The target is the K Homology domain-containing protein of Aegilops tauschii subsp. strangulata.

Target sequence: VETVQPGTPVRSPANNDAQESHTIGVADEHIGAVVGRAGRNITEIIQQASGTRIKISDRGDFIPGTSDRKVTITGTSEAIQAAEAMIMQRVTASQER

Starting minibinder: SKREKLIKLTKIFMEVQKQVAREEGMSRRRARRFLIRNVVRIARNRLGIPPSEARRIIEEVEN

Modelled complex:
Amino acid sequence: VETVQPGTPVRSPANNDAQESHTIGVADEHIGAVVGRAGRNITEIIQQASGTRIKISDRGDFIPGTSDRKVTITGTSEAIQAAEAMIMQRVTASQER
Amino acid sequence: SKREKLIKLTKIFMEVQKQVAREEGMSRRRARRFLIRNVVRIARNRLGIPPSEARRIIEEVEN
């Protein structure tokens, strides 16, 4: 048996159409920064992240043991990463005030 | 296509409008108005769709 070329197992990026969901926690006090006045920030995030769907849990619906709202991002893996980065950017800016 | 992208974006924004109204403490009618304005602006600036066409497409999605 010959030595097989070392290959990373093909990870299941089946295609660009695949929809995934990723949930992050965002402290309740920073959710306003993610949404922005009249939704400007969240609309920018959705547009720039290729139209990802972003769902924010209601007030009082926190990750157990925290005051973090659940922010669920649905889209392609690349779109989710982009949206998550933009969300965290706004959270970080809000923390520095 | 740019039309399909706008339709998809509009559907997502319709889902978001309730969240925006709740978070901003505004009526759902006012939140909808702002979100439509945001979508039209994005359509013009990012998709190259004229505002009148964008509004027409948005109305189609709502009906």

All structures and binding changes here are computational predictions, not experimental observations.

## Round 1: Position 46

What follows from mutating arginine 46 to lysine in the binder's second helix?

Predicted binding is essentially unchanged, so the starting design remains the parent, the design on which mutations are made. Either side chain rests against the target's Gln47, and both are long and positively charged.

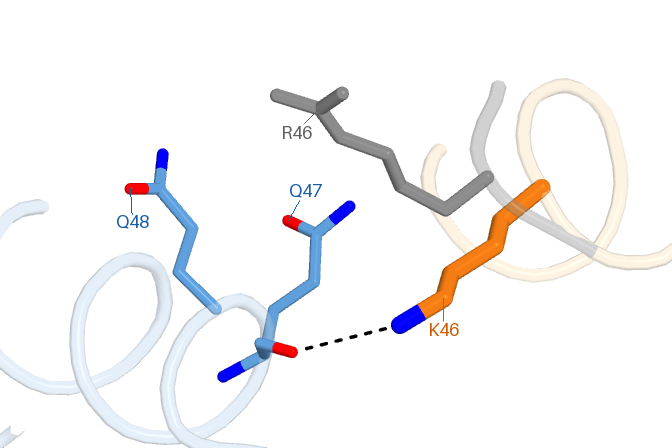
Arginine 46 (gray) to lysine (orange), beside target Gln47 and Gln48 (blue). The close-ups each come from a single predicted structure, whose polar contacts are dashed; some don't hold up in repeat predictions, and the text doesn't count them.

## Round 2: Positions 12 and 46

What if isoleucine 12 to proline, in the first helix, accompanies arginine 46 to lysine?

The pair scores above the parent and is carried forward. Pro12 keeps isoleucine's contacts with target Ile46 and Gly51 but not Arg53, while Lys46 only grazes target Gln47. Lysine alone was neutral, which points to proline, although proline usually strains helices and these contacts do not explain the gain.

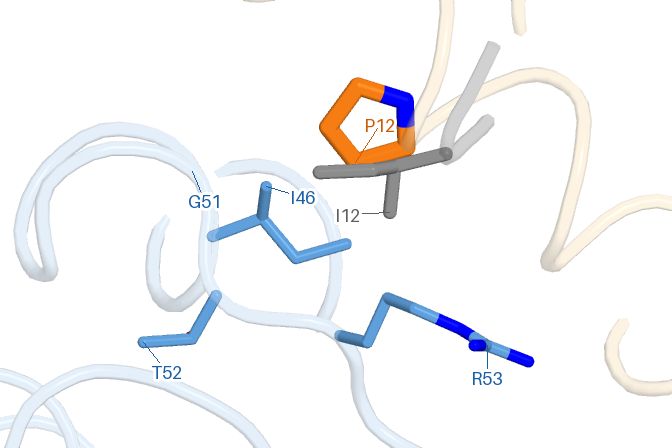
Isoleucine 12 to proline, near target Ile46, Gly51 and Arg53.

## Round 3: Position 47

Does leucine 47 to tyrosine, in the binder's second helix, matter?

The variant scores about level with the parent and is set aside. Neither side chain makes lasting contact with the target.

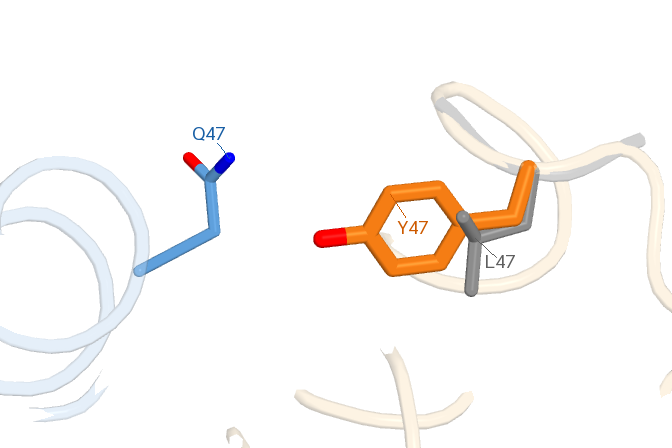
Leucine 47 to tyrosine, with target Gln47.

## Round 4: Positions 22 and 23

How do arginine 22 to serine and glutamate 23 to aspartate fare in the first helix?

This variant is predicted to bind more weakly and is dropped. Ser22 loses the salt bridge to target Asp58. Asp23 still pairs with target Arg69 but no longer touches Ile31 and Val35. Shorter reach plausibly hurts, though either mutation could be responsible.

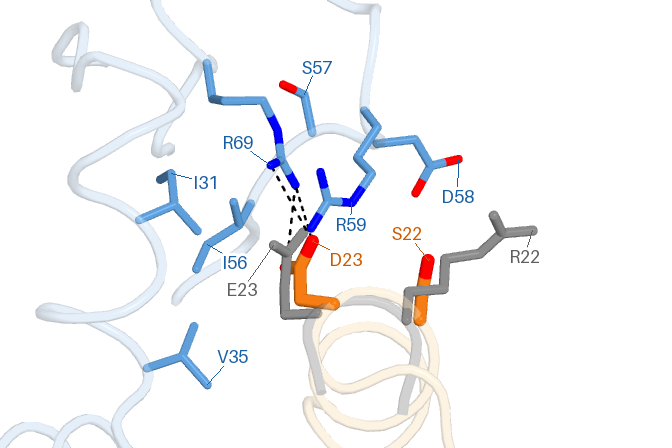
Arginine 22 to serine and glutamate 23 to aspartate, near target Ile31, Val35, Asp58 and Arg69.

## Round 5: Position 22

And arginine 22 to lysine on its own?

The calculation shows no real preference, and the parent stays. Lysine gives up arginine's close packing against target Asp58 but preserves the salt bridge, suggesting that positive charge is sufficient here.

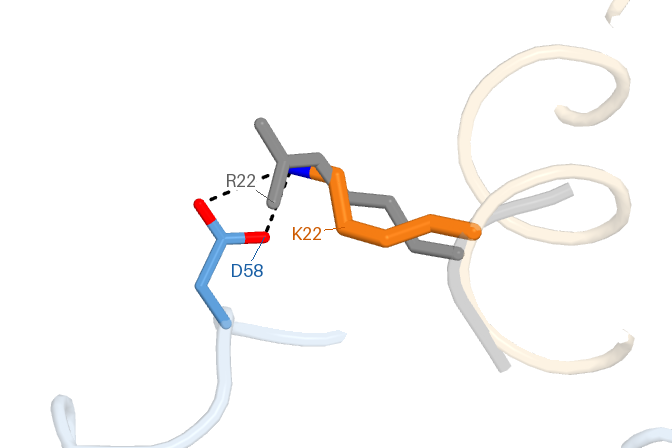
Arginine 22 to lysine, beside target Asp58.

## Round 6: Positions 12, 15 and 20

What comes of changing proline 12, glutamate 15 and valine 20 all to tryptophan?

The result is a far poorer predicted binder and is discarded. In the parent's first helix, Pro12 meets target Ile46 and Gly51, Glu15 forms a salt bridge with target Arg53, and Val20 lies against target Gly39. Bulky rings may not fit so near the target's backbone, but the variant cannot be placed reliably, leaving its contacts unknown.

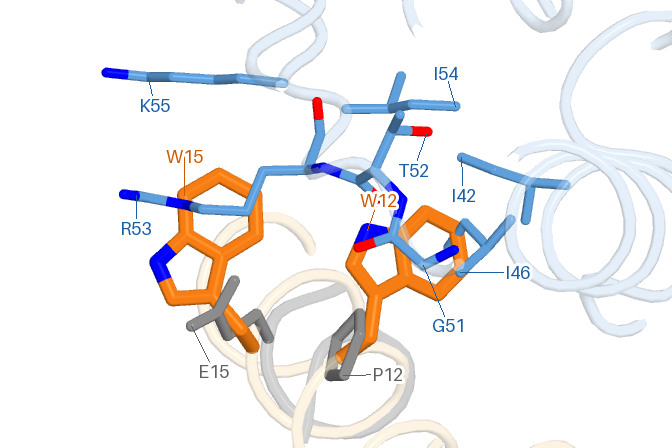
Proline 12 and glutamate 15 to tryptophan, overlaid on the parent's pose near target Ile46, Gly51 and Arg53.

## Round 7: Position 35

How does the binder respond to leucine 35 to phenylalanine in its second helix?

It is predicted to bind more tightly, and Phe35 joins the parent. Leucine brushed target Thr43, whereas phenylalanine has no persistent target contact, so the effect may be indirect. Elsewhere, binder Gln17 and Val20 gain contacts with target Ala38, and binder Arg41 hydrogen-bonds to Thr43, while some packing against target Val35, Ile46 and Asp58 disappears.

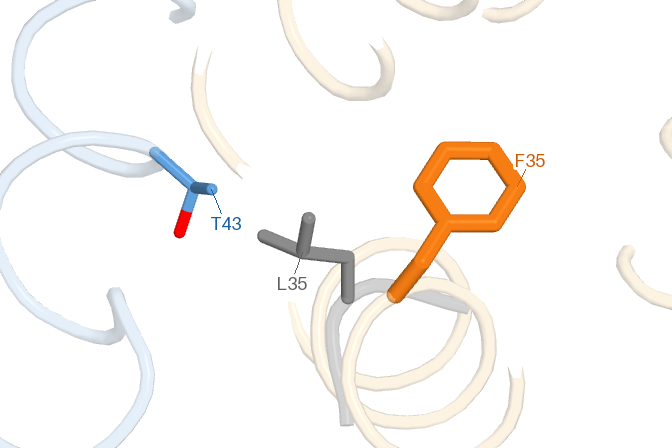
Leucine 35 to phenylalanine, with target Thr43.

## Round 8: Position 19

What does glutamine 19 to methionine do in the first helix?

The calculation strongly disfavors it, so glutamine stays. Gln19 touches target Lys55 and hydrogen-bonds to the backbone of Ile56, in a strand. Methionine reaches Ile56 but has no amide to make that bond, a likely cause of the drop. Binder Val16 and Gln17 also lose contacts.

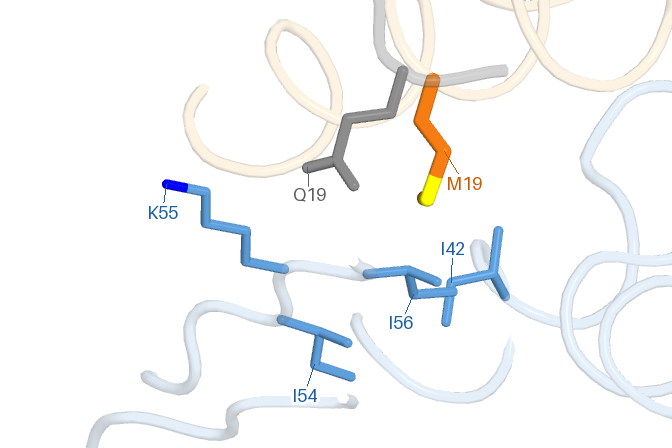
Glutamine 19 to methionine, near target Lys55 and Ile56.

## Round 9: Position 33

What is the effect of reversing a second-helix charge, arginine 33 to glutamate?

Predicted binding hardly moves, and the mutation is not kept. Neither residue engages the target consistently, which probably explains the indifference.

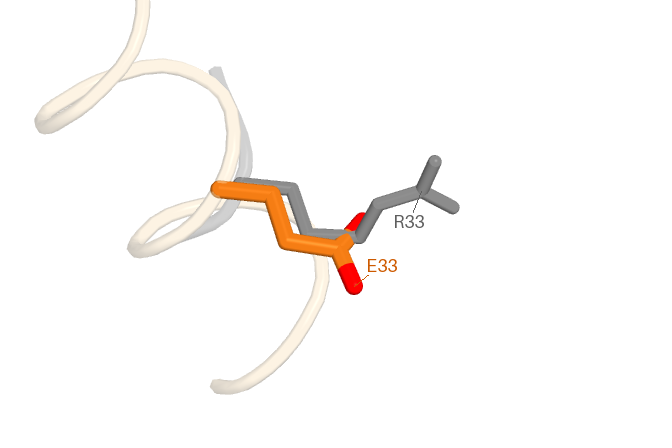
Arginine 33 to glutamate, with no target residue close enough to draw.

## Round 10: Positions 4, 43 and 47

How do glutamate 4 to methionine, alanine 43 to glycine and leucine 47 to tyrosine fare together?

They make a better predicted binder, which becomes the parent. Binder Tyr47 now hydrogen-bonds to target Gln47, something leucine's side chain cannot do. Positions 4 and 43, in the first and second helices, have no stable target contact before or after. Tyrosine alone was neutral in round 3, on an earlier parent, so the credit belongs to the combination.

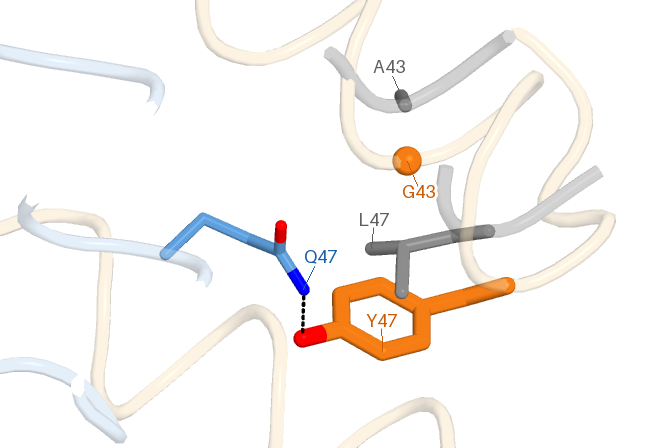
Leucine 47 to tyrosine and alanine 43 to glycine, with target Gln47.

## Round 11: Position 41

Where does arginine 41 to glutamine, in the second helix, leave the design?

It scores far below the parent and is dropped. Binder Arg41 sits near target Arg40, so removing a like charge might have been expected to help. The variant has no dependable modelled position, and the parent's contacts do not explain the loss.

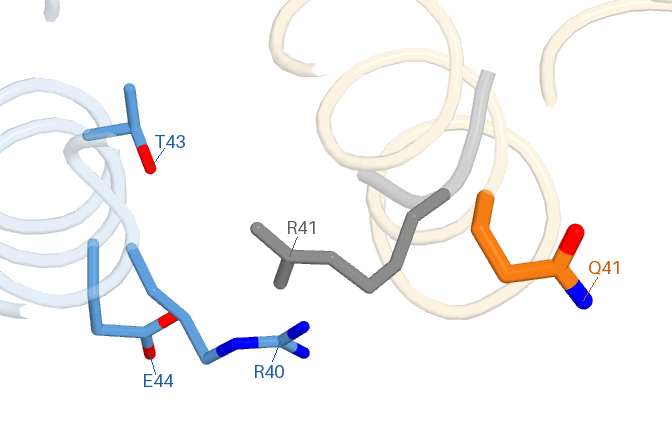
Arginine 41 to glutamine, overlaid on the parent's pose near target Arg40, Thr43 and Glu44.

## Round 12: Position 19

How does glutamine 19 to methionine fare on the current parent?

Again it is predicted to bind much more weakly and is not kept. Simple packing replaces the hydrogen bond to target Ile56, and other losses include binder Glu15's salt bridge to target Arg53. The repeat strengthens the inference that the backbone bond matters.

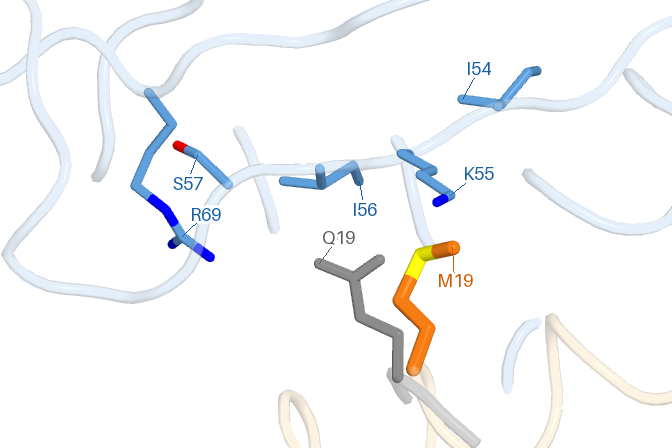
Glutamine 19 to methionine, near target Lys55, Ile56 and Arg69.

## Round 13: Positions 12, 35 and 47

What happens on returning proline 12 to isoleucine, phenylalanine 35 to leucine and tyrosine 47 to leucine?

The reversion is heavily disfavored by the calculation, and the parent stands. Ile12 sits more snugly than proline against target Ile46 and Gly51 through Arg53, position 35 stays out of steady contact, and Leu47 loses the hydrogen bond to target Gln47. Binder Gln17 also loses its bond to target Ala38. No single mutation can be blamed, but closer local packing evidently guarantees nothing.

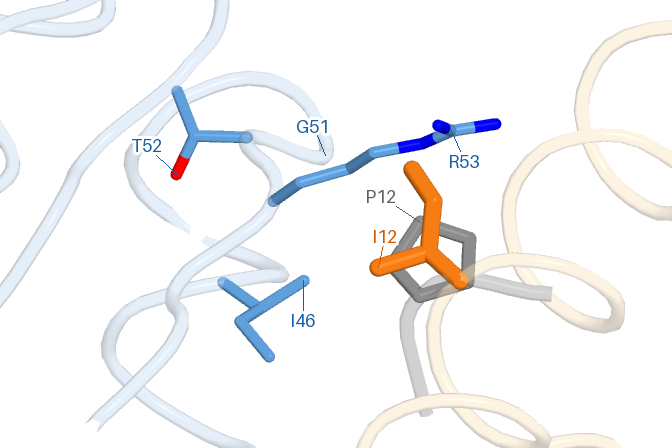
Proline 12 to isoleucine, near target Ile46, Gly51, Thr52 and Arg53.

## Round 14: Positions 24 and 34

What about glutamate 24 to valine with phenylalanine 34 to isoleucine, in the first and second helices?

Predicted binding falls sharply, and neither is kept. In the parent, Glu24 hydrogen-bonds to the backbone of target Ala38, and Phe34 leans on the same loop residue. Shorter, branched side chains may release that loop, though the variant's placement is too uncertain to tell.

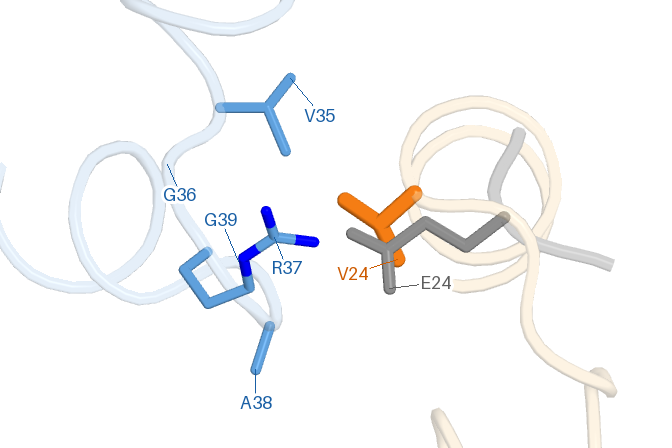
Glutamate 24 to valine, beside target Val35 through Gly39.

## Round 15: Position 13

How does phenylalanine 13 to leucine, in the first helix, compare?

Leucine is favored by the calculation and carried forward. It touches target Thr43 and Ile46, as phenylalanine did. Binder Glu23 gains packing against target Ile31 and Val35, and binder Glu24 against target Arg37. Binder Arg41 no longer sits near target Arg40, while binder Gln17 and Lys46 lose contacts. The smaller side chain may let the helix settle more comfortably.

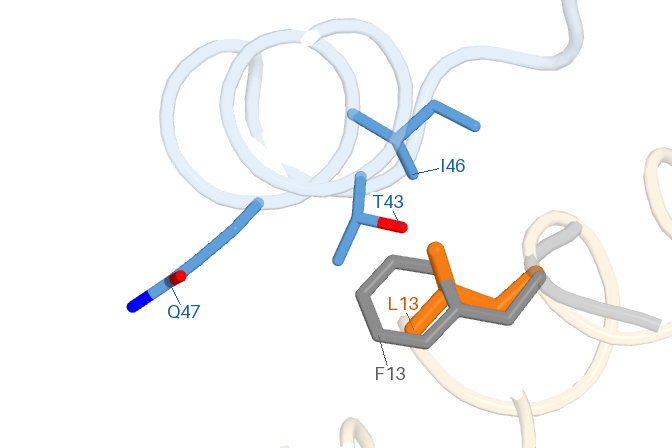
Phenylalanine 13 to leucine, near target Thr43, Ile46 and Gln47.

## Round 16: Positions 12, 23 and 42

What results from combining proline 12 to glycine, glutamate 23 to methionine and isoleucine 42 to leucine?

The variant scores far below the parent, which is retained. Gly12 scarcely reaches target Ile46 and loses Gly51 and Arg53. Met23 keeps hydrophobic contacts but forfeits the salt bridges to target Arg59 and Arg69. Leu42, in the second helix, keeps target Gln47 and adds Thr43. Lost charge pairing and glycine's flexibility are plausible causes, neither tested alone.

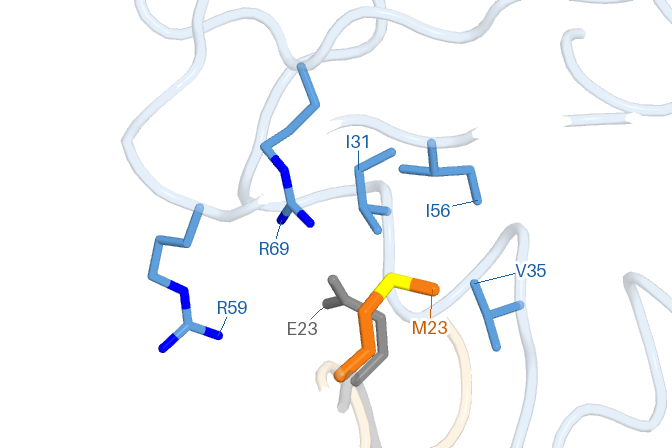
Glutamate 23 to methionine, near target Ile31, Val35, Ile56, Arg59 and Arg69.

## What the predictions favor

The best design comes from round 15 and is a far better predicted binder than the start. It carries Met4, Pro12, Leu13, Phe35, Gly43, Lys46 and Tyr47.

Final sequence: SKRMKLIKLTKPLMEVQKQVAREEGMSRRRARRFFIRNVVRIGRNKYGIPPSEARRIIEEVEN

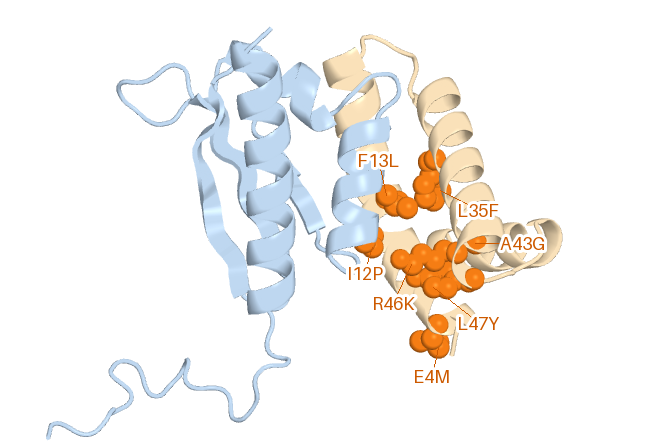
The final complex, with the target pale blue, the binder pale orange and side chains that differ from the start as orange spheres.

The binder's first helix carries most of the modelled interface. The predictions favor modest nonpolar side chains at 12, 13 and 16 against target Ile46, and at 20 against the target's Ala38 and Gly39. The clearest single preference is glutamine at 19, bonding to the backbone of target Ile56. Complementary charges flank it: binder Glu15 pairs with target Arg53, arginine or lysine at 22 with target Asp58, and binder Glu23 with target Arg59 and Arg69.

Binder Glu24 and Phe34 hold the target's Ala38 loop, while binder Asn38 and Ile42 meet target Thr43 and Gln47. The calculation also favors the binder's Phe35 and Arg41, for reasons their direct contacts leave unclear.

It disfavors replacing the amide at 19 with methionine, along with combinations that crowd the first helix with tryptophans, shorten or neutralize its salt-bridging residues, or put branched hydrophobic side chains at 24 and 34.